Designing a minibinder against a Streptomyces DUF5133 protein

The target is a Streptomyces protein containing DUF5133, a domain of unknown function, and the sequence used may be just one domain of it. The site is a largely helical surface, with leucines and alanines set among charged side chains. The binder has 78 residues arranged in three helices.

Target sequence: MITPHTQVLRVLLARYAEACARLLEHDTAASRGFLRDTAHTLCVVTGTCGIKDALATADRLLATVATEQSDAAVRPDGASRDQAGQTLAV

Starting binder: MGSKSVKSFIKSFYKFAKDPRIARKLLLEMADVIEEILEVMDDPDDEESEARLASLKAKMYEKIAKIIADIRDELLQQ

Modelled complex:
């Protein structure tokens, strides 16, 4: 079992790549919304304010886990919270 | 004037995006273009936004194509 943050990051990055591909393939209101929602979720999960910082943070976390390959402690907390939309508490 | 093989290009992107090392590289290289796309999508009036978005999509397409070509060249050079 992999930690929830790592698996969430992998899913979100794959979903983000898919959103980019869909936008290039079919530019619709749905594909634009999908890209926006996925980018927003990445920012929330990484605790960042922009997609650049979100991607850099996700990349760093995934590189660390790939080195370790450990079953680190599981955190049951961690659905996205509504604070993500306004201010990210540090 | 780019390529008309958008379908083939998207298939390649999906395949490479499944590899986490390649996906991270692709997304990092495109991060600033994607940020601009997100800003344009937030514009309330979109006549100019449609033209700018088309330009930004072309930039994204070119960046992805260059990265995929570089990766293919490295694999062929094994």

Every structure and outcome here comes from computation, and no affinity has been measured. Each candidate is built on, and compared with, the best design so far, which I call the template. Replacements always refer to the binder.

1. The binder is altered by L28V, E35I, E50Q and K57E. Its predicted grip on the target is thereby greatly loosened. In the template, Leu28 lies against target Leu55, Ala56 and Asp59, while Glu35 and Lys57 form salt bridges with target Lys52 and Asp27 respectively. The candidate cannot be placed reliably, so its contacts are unknown. Shortening the leucine, neutralizing Glu35 and putting an acid opposite Asp27 are all plausible costs.

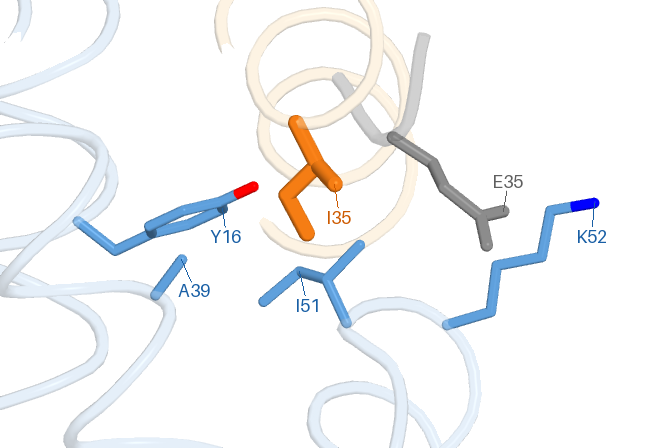
E35I near target Tyr16, Ile51 and Lys52, overlaid on the template's pose, with the old side chain gray, the new one orange and target residues blue. Throughout, dashed lines are the polar contacts of just the one model drawn; the description keeps to bonds found in a majority of the models.

2. Were the binder to take on D32Q, L38F, M41L and D42Y, the predicted result would be a large loss of binding. The template's Leu38 nestles among target Leu35, Arg36, Ala39 and Ile51, and its Met41 and Asp42 both engage target Arg36. No dependable pose emerges for the candidate. A phenyl ring may be too bulky at position 38, and tyrosine cannot keep the salt bridge made by Asp42.

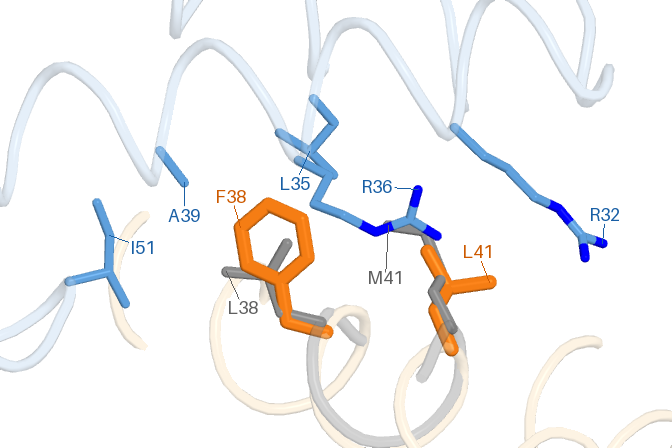
L38F and M41L overlaid on the template's pose, near target Arg32, Leu35, Arg36, Ala39 and Ile51.

3. Introduced into this binder, L53M and K57L are about neutral for predicted binding. Met53 rests on target Arg32 as the leucine did. Leu57 gives up the salt bridge to target Asp27, but stays against that residue and target Leu23 and adds target Leu24. Nonpolar contact seems able to stand in for the charge pair. The template is unchanged.

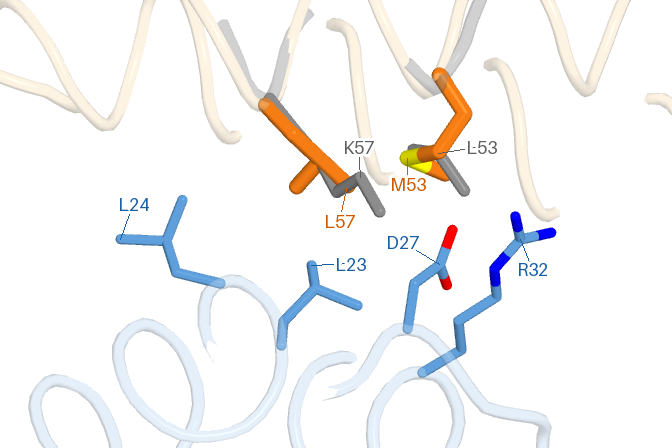
K57L and L53M with target Leu23, Leu24, Asp27 and Arg32.

4. The expected consequence of I10V, I37T, M41N and E50R is weakened binding. The template's Ile10 covers target Ala21, Leu24 and Glu25, and its Met41 leans on target Arg32 and Arg36. The candidate's placement is uncertain, but it trims nonpolar surface at positions 10, 37 and 41 and brings a positive charge near target Arg32, any of which could hurt.

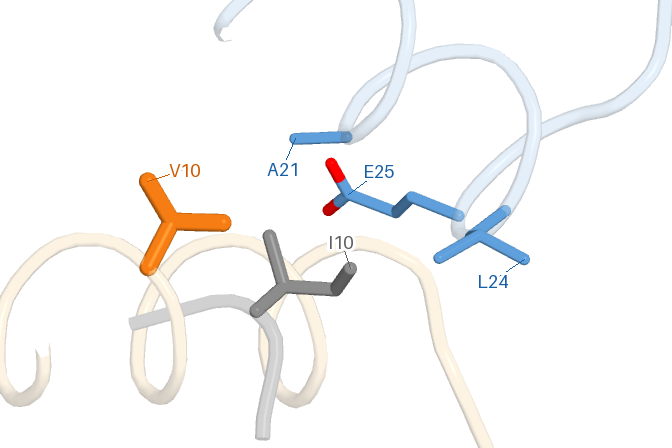
I10V overlaid on the template's pose, near target Ala21, Leu24 and Glu25.

5. Swap in F9L, F16L, E39D and M41I, and the binder is predicted to bind much like the template. Positions 9, 16 and 39 have little or no contact with the target. Ile41 keeps target Arg32 but loses the methionine's packing and backbone hydrogen bond with target Arg36, which therefore look dispensable here. These replacements are not kept.

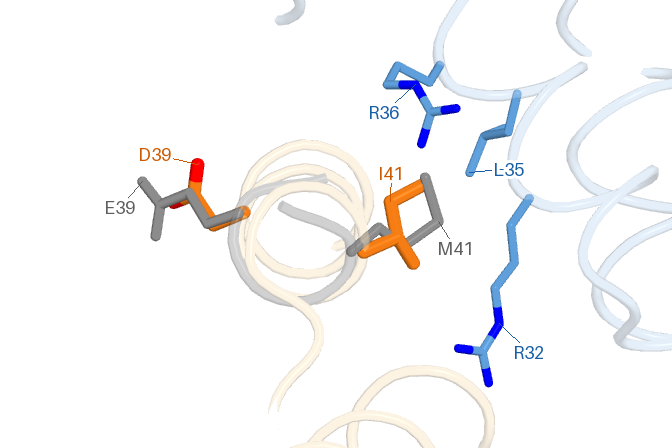
M41I and E39D, with target Arg32, Leu35 and Arg36.

6. What is modeled in this case is F13V, M30V, L53H and I64F, and the set appears to impair binding. In the template, Phe13 sits on target Ala17 and Leu53 on target Arg32, while Met30 and Ile64 only graze the target. With the new pose in doubt, I can only suggest that valine underfills position 13 or that histidine is too polar for position 53.

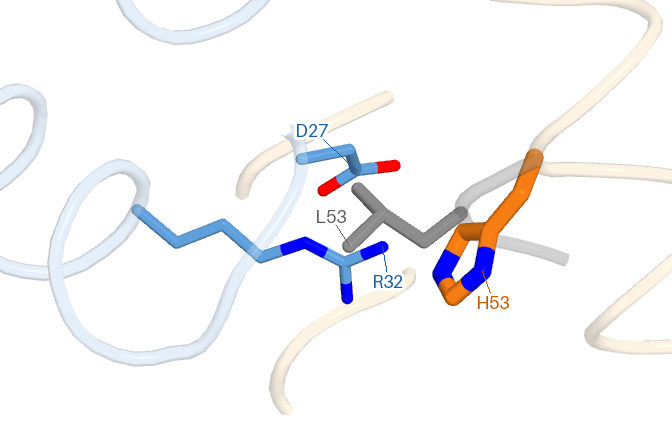
L53H with target Asp27 and Arg32.

7. The binder is altered by D32L, L38I, K57E and I64T. Its modeled grip is thereby much loosened, and no trustworthy pose results. Isoleucine branches closer to the backbone than leucine and may fit poorly among target Leu35, Arg36, Ala39 and Ile51. Glu57 would again face target Asp27. Since leucine was tolerated there, repulsion is a likelier explanation than the missing salt bridge alone.

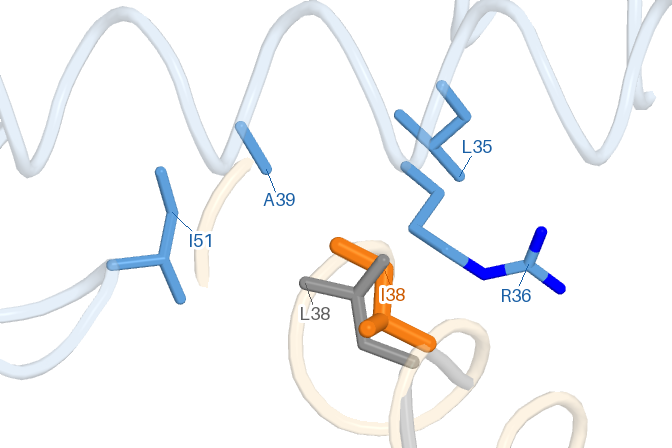
L38I overlaid on the template's pose, near target Leu35, Arg36, Ala39 and Ile51.

8. Were the binder to take on F13I and M41Q, the result would be a loss of predicted binding. Ile13 keeps target Ala17 and adds target Ala21, but Gln41 lets go of target Arg32 and Arg36. Other contacts shift both ways, with binder Leu38, for instance, losing target Ala39. Isoleucine was tolerated at position 41, so nonpolar character may matter there, although the lost ring at position 13 could also be responsible.

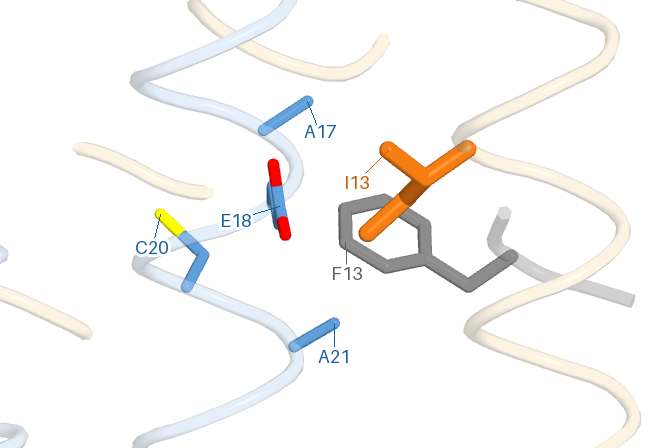
F13I with target Ala17, Glu18, Cys20 and Ala21.

9. Introduced into this binder, F9V and I10F make little difference to computed binding. Phe10 covers the same target Ala21, Leu24 and Glu25 as the isoleucine, so this spot evidently has room for a larger hydrophobic group. Position 9 gives up only a glancing touch on target Leu24. The template stays.

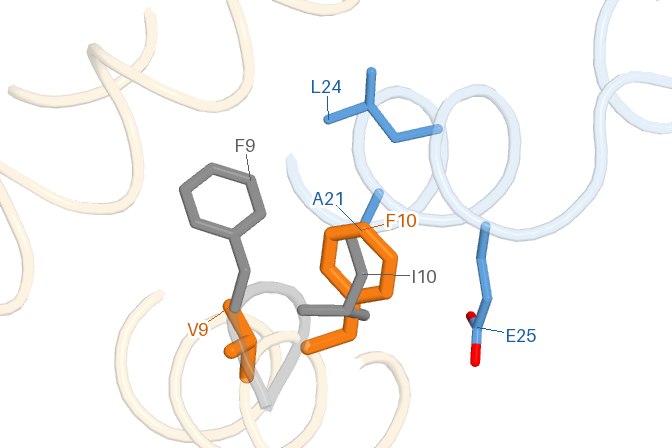
I10F and F9V, with target Ala21, Leu24 and Glu25.

10. The predicted consequence of R24E and A31V is weaker binding. The template's Arg24 pairs with target Asp59 and lies against target Leu62. Glu24 touches target Leu13 but loses Leu62 and sets a negative charge beside Asp59. Val31 keeps target Lys52 and adds target Leu55, so the charge reversal is the more likely culprit.

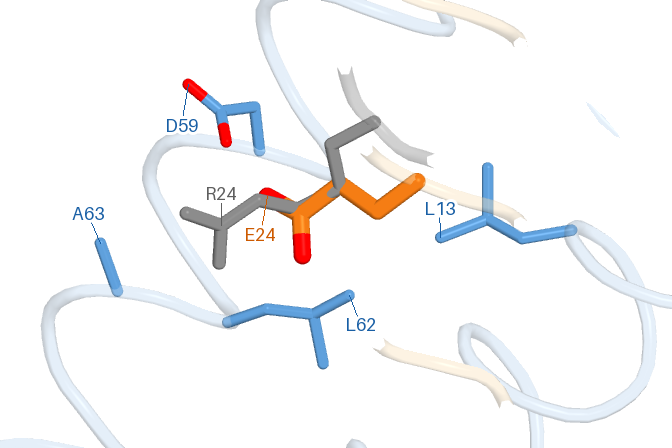
R24E with target Leu13, Asp59, Leu62 and Ala63.

11. Swap in I10V, A17P, L28N and L38R, and the binder ends up far weaker in the prediction. The model finds no convincing arrangement. Polar or charged groups replace the leucines that met target Leu55 and Ile51, and Arg38 would also sit near target Arg36. Proline may distort the binder's first helix as well, so there are too many suspects to choose one.

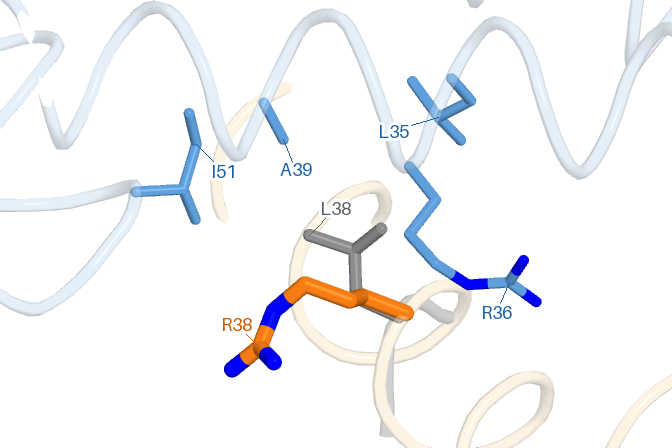
L38R overlaid on the template's pose, near target Leu35, Arg36, Ala39 and Ile51.

12. The pair modeled next is E35V and E50K, and it appears to impair binding. The pose is unreliable, but valine cannot reproduce the salt bridge from Glu35 to target Lys52 and has less reach toward target Ile51. Lys50 puts a positive charge near target Arg32, as Arg50 did in candidate 4. Either could account for the decline.

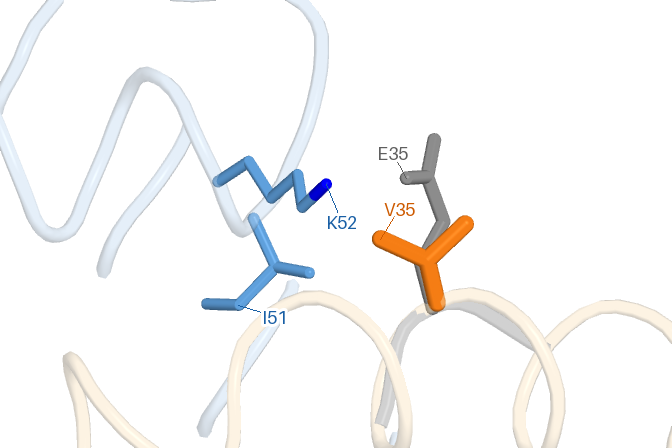
E35V with target Ile51 and Lys52.

13. The binder is altered by L27K, I34V, E35Y and L53I. Its predicted grip is thereby kept about as it was. Lys27 retains target Leu13, Tyr16 and Leu55, presumably through its aliphatic stem, though it loses target Ala17. Val34 trades target Cys20 for Leu35, and Ile53 stays on target Arg32. Tyr35 holds target Ile51 without the salt bridge to Lys52, so that charge pair seems optional. Nothing is carried forward.

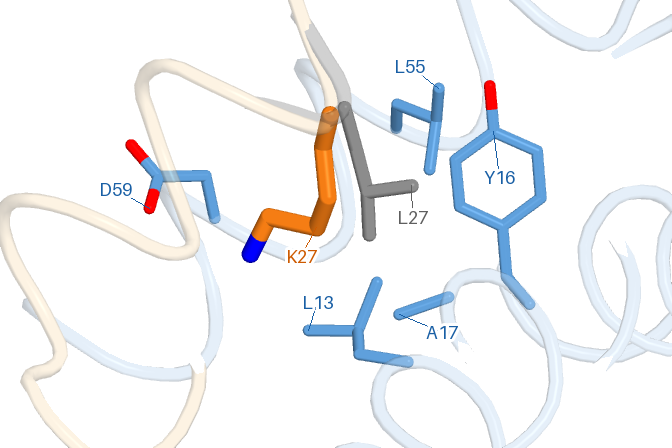
L27K with target Leu13, Tyr16, Ala17, Leu55 and Asp59.

14. Were the binder to take on A17T, A23R, D32P and K66E, the predicted result would be an improvement in binding. Where Ala23 made no lasting contact, Arg23 stretches across target Leu13, Ala14 and Ala17. Thr17 and Pro32 turn marginal touches into packing on target Ala17 and Lys52 respectively, while Glu66 stays off the interface. The added coverage probably explains the gain, though no replacement is isolated. All four enter the new template.

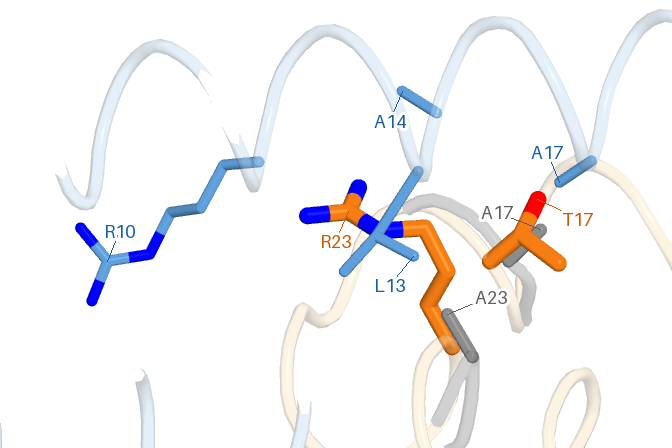
A23R and A17T with target Arg10, Leu13, Ala14 and Ala17.

15. Introduced into this binder, Y14V and E50R are a setback for predicted binding. In the current template, Tyr14 lies on target Glu18 and Ala21, and Glu50 forms a salt bridge with target Arg32. Neither new side chain keeps a stable contact. Valine is probably too short, and arginine has the wrong charge to pair with Arg32.

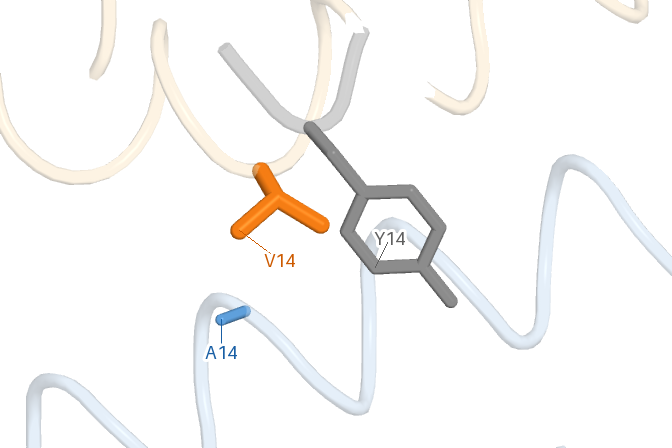
Y14V with target Ala14, the old binder overlaid on the new pose.

16. The computed consequence of R23L, R24K, E35D and L53I is weakened binding. Leu23 of the binder keeps only target Leu13, and Lys24 preserves the salt bridge to target Asp59 but loses target Leu13 and Leu62. Asp35 hydrogen-bonds to the backbone of target Ile51 but no longer reaches Lys52, while Ile53 remains on target Arg32. Reach seems to count here, even where charge is conserved.

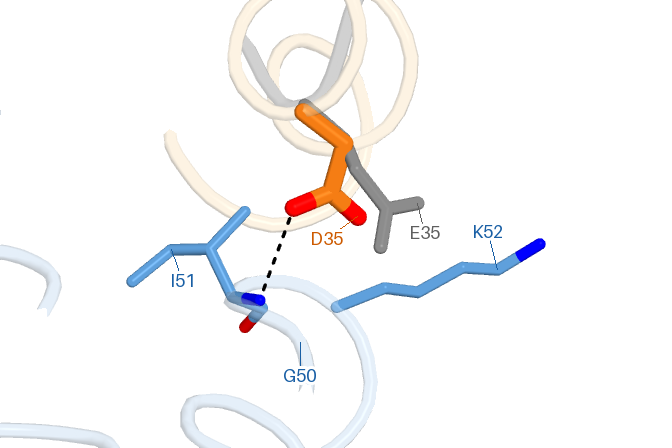
E35D with target Gly50, Ile51 and Lys52.

17. Swap in Y14R, L53M, Y61F and I67V, and the binder ends up predicted to bind more strongly. Arg14 keeps the tyrosine's contact with target Ala21 and forms salt bridges with target Glu18 and Glu25, a good match for this acidic patch. Phe61 settles onto target Leu24, which Tyr61 only brushed. Met53 stays on target Arg32, and Val67 is away from the target. Arg14 and Phe61 are the likeliest contributors, and the whole set becomes the template.

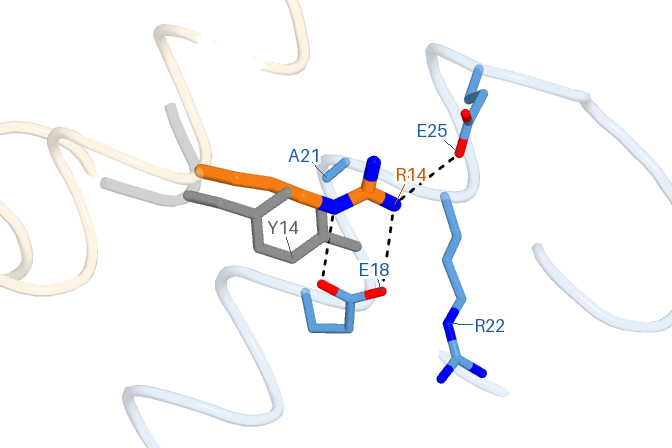
Y14R with target Glu18, Ala21, Arg22 and Glu25.

18. What is modeled here is R14K, R23E, E50Y and K57E, and the combination appears to impair binding severely. The candidate has no credible pose. Lys14 at least keeps its charge, but Glu23 is shorter than the arginine that spanned target Leu13, Ala14 and Ala17, and Tyr50 cannot form the salt bridge with target Arg32. Glu57 once more confronts target Asp27, a recurring suspect that is never tested alone.

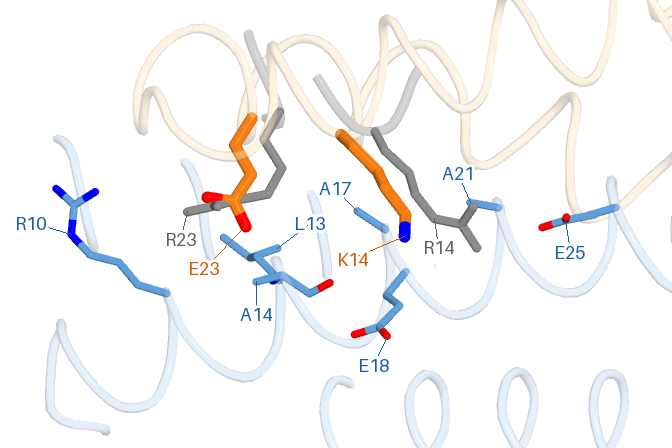
R23E and R14K with target Arg10, Leu13, Ala14, Ala17, Glu18, Ala21 and Glu25.

19. The binder is altered by I34G and Q77N. Its predicted grip is thereby greatly tightened. Ile34 pressed on target Tyr16, Cys20 and Leu35, whereas Gly34 only skims target Tyr16 and Ile51. Binder Leu38 gains target Ile51 and Lys57 gains target Leu24, but a few other contacts fade, so contacts alone do not explain a gain this large. Position 77 is off the interface, which points to the glycine: removing the side chain may let the helices seat better. Both replacements are kept.

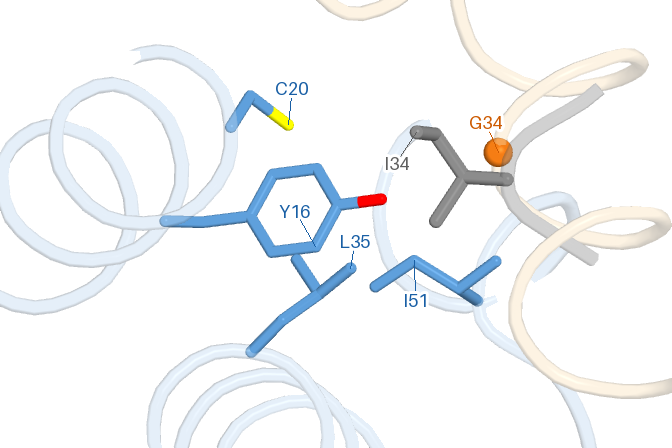
I34G with target Tyr16, Cys20, Leu35 and Ile51.

Candidate 19 is the best design overall, carrying the replacements from candidates 14 and 17 as well as its own. It is predicted to bind far better than the starting binder, and its interface is modeled with confidence.

Final binder: MGSKSVKSFIKSFRKFTKDPRIRRKLLLEMAPVGEEILEVMDDPDDEESEARMASLKAKMFEKIAEVIADIRDELLNQ

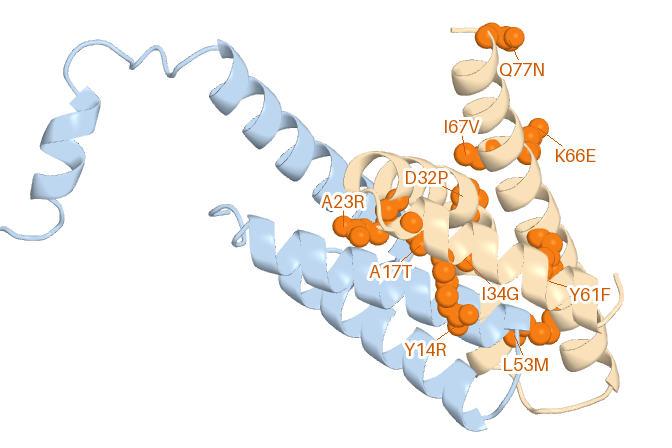
The final complex, with the target pale blue, the binder pale orange and side chains that differ from the start as orange spheres.

The predictions favor a binder whose second helix lays a nonpolar ridge along the target: Leu27 on target Leu13, Tyr16, Ala17 and Leu55, Leu28 on target Leu55 and Ala56, and Leu38 among target Leu35, Arg36, Ala39 and Ile51. Within that ridge they favor glycine at position 34, perhaps because space is tight. On the flanks, binder Ile10, Met60 and Phe61 gather around target Leu24, Phe13 covers target Ala17 and Ala21, and nonpolar side chains at 41 and 53 lie on target Arg32.

Around the edge, the models prefer long side chains and complementary charges. Binder Arg14 meets target Glu18 and Glu25, Arg23 spans target Leu13, Ala14 and Ala17, and Arg24 pairs with target Asp59. Glu50 pairs with target Arg32, and Lys57 with target Asp27. There is some latitude, since Phe10, Lys27, Tyr35, Ile41 and Leu57 all appear in candidates with little change in predicted binding.

The predictions argue against acids at binder positions 24 and 57, positive charge at 50, polar residues at 41, shorter side chains at 10, 13, 14, 23 and 35, and replacing Leu28 or Leu38. Because every candidate combines several replacements, these preferences are inferences, and they are firmest where a pattern recurs.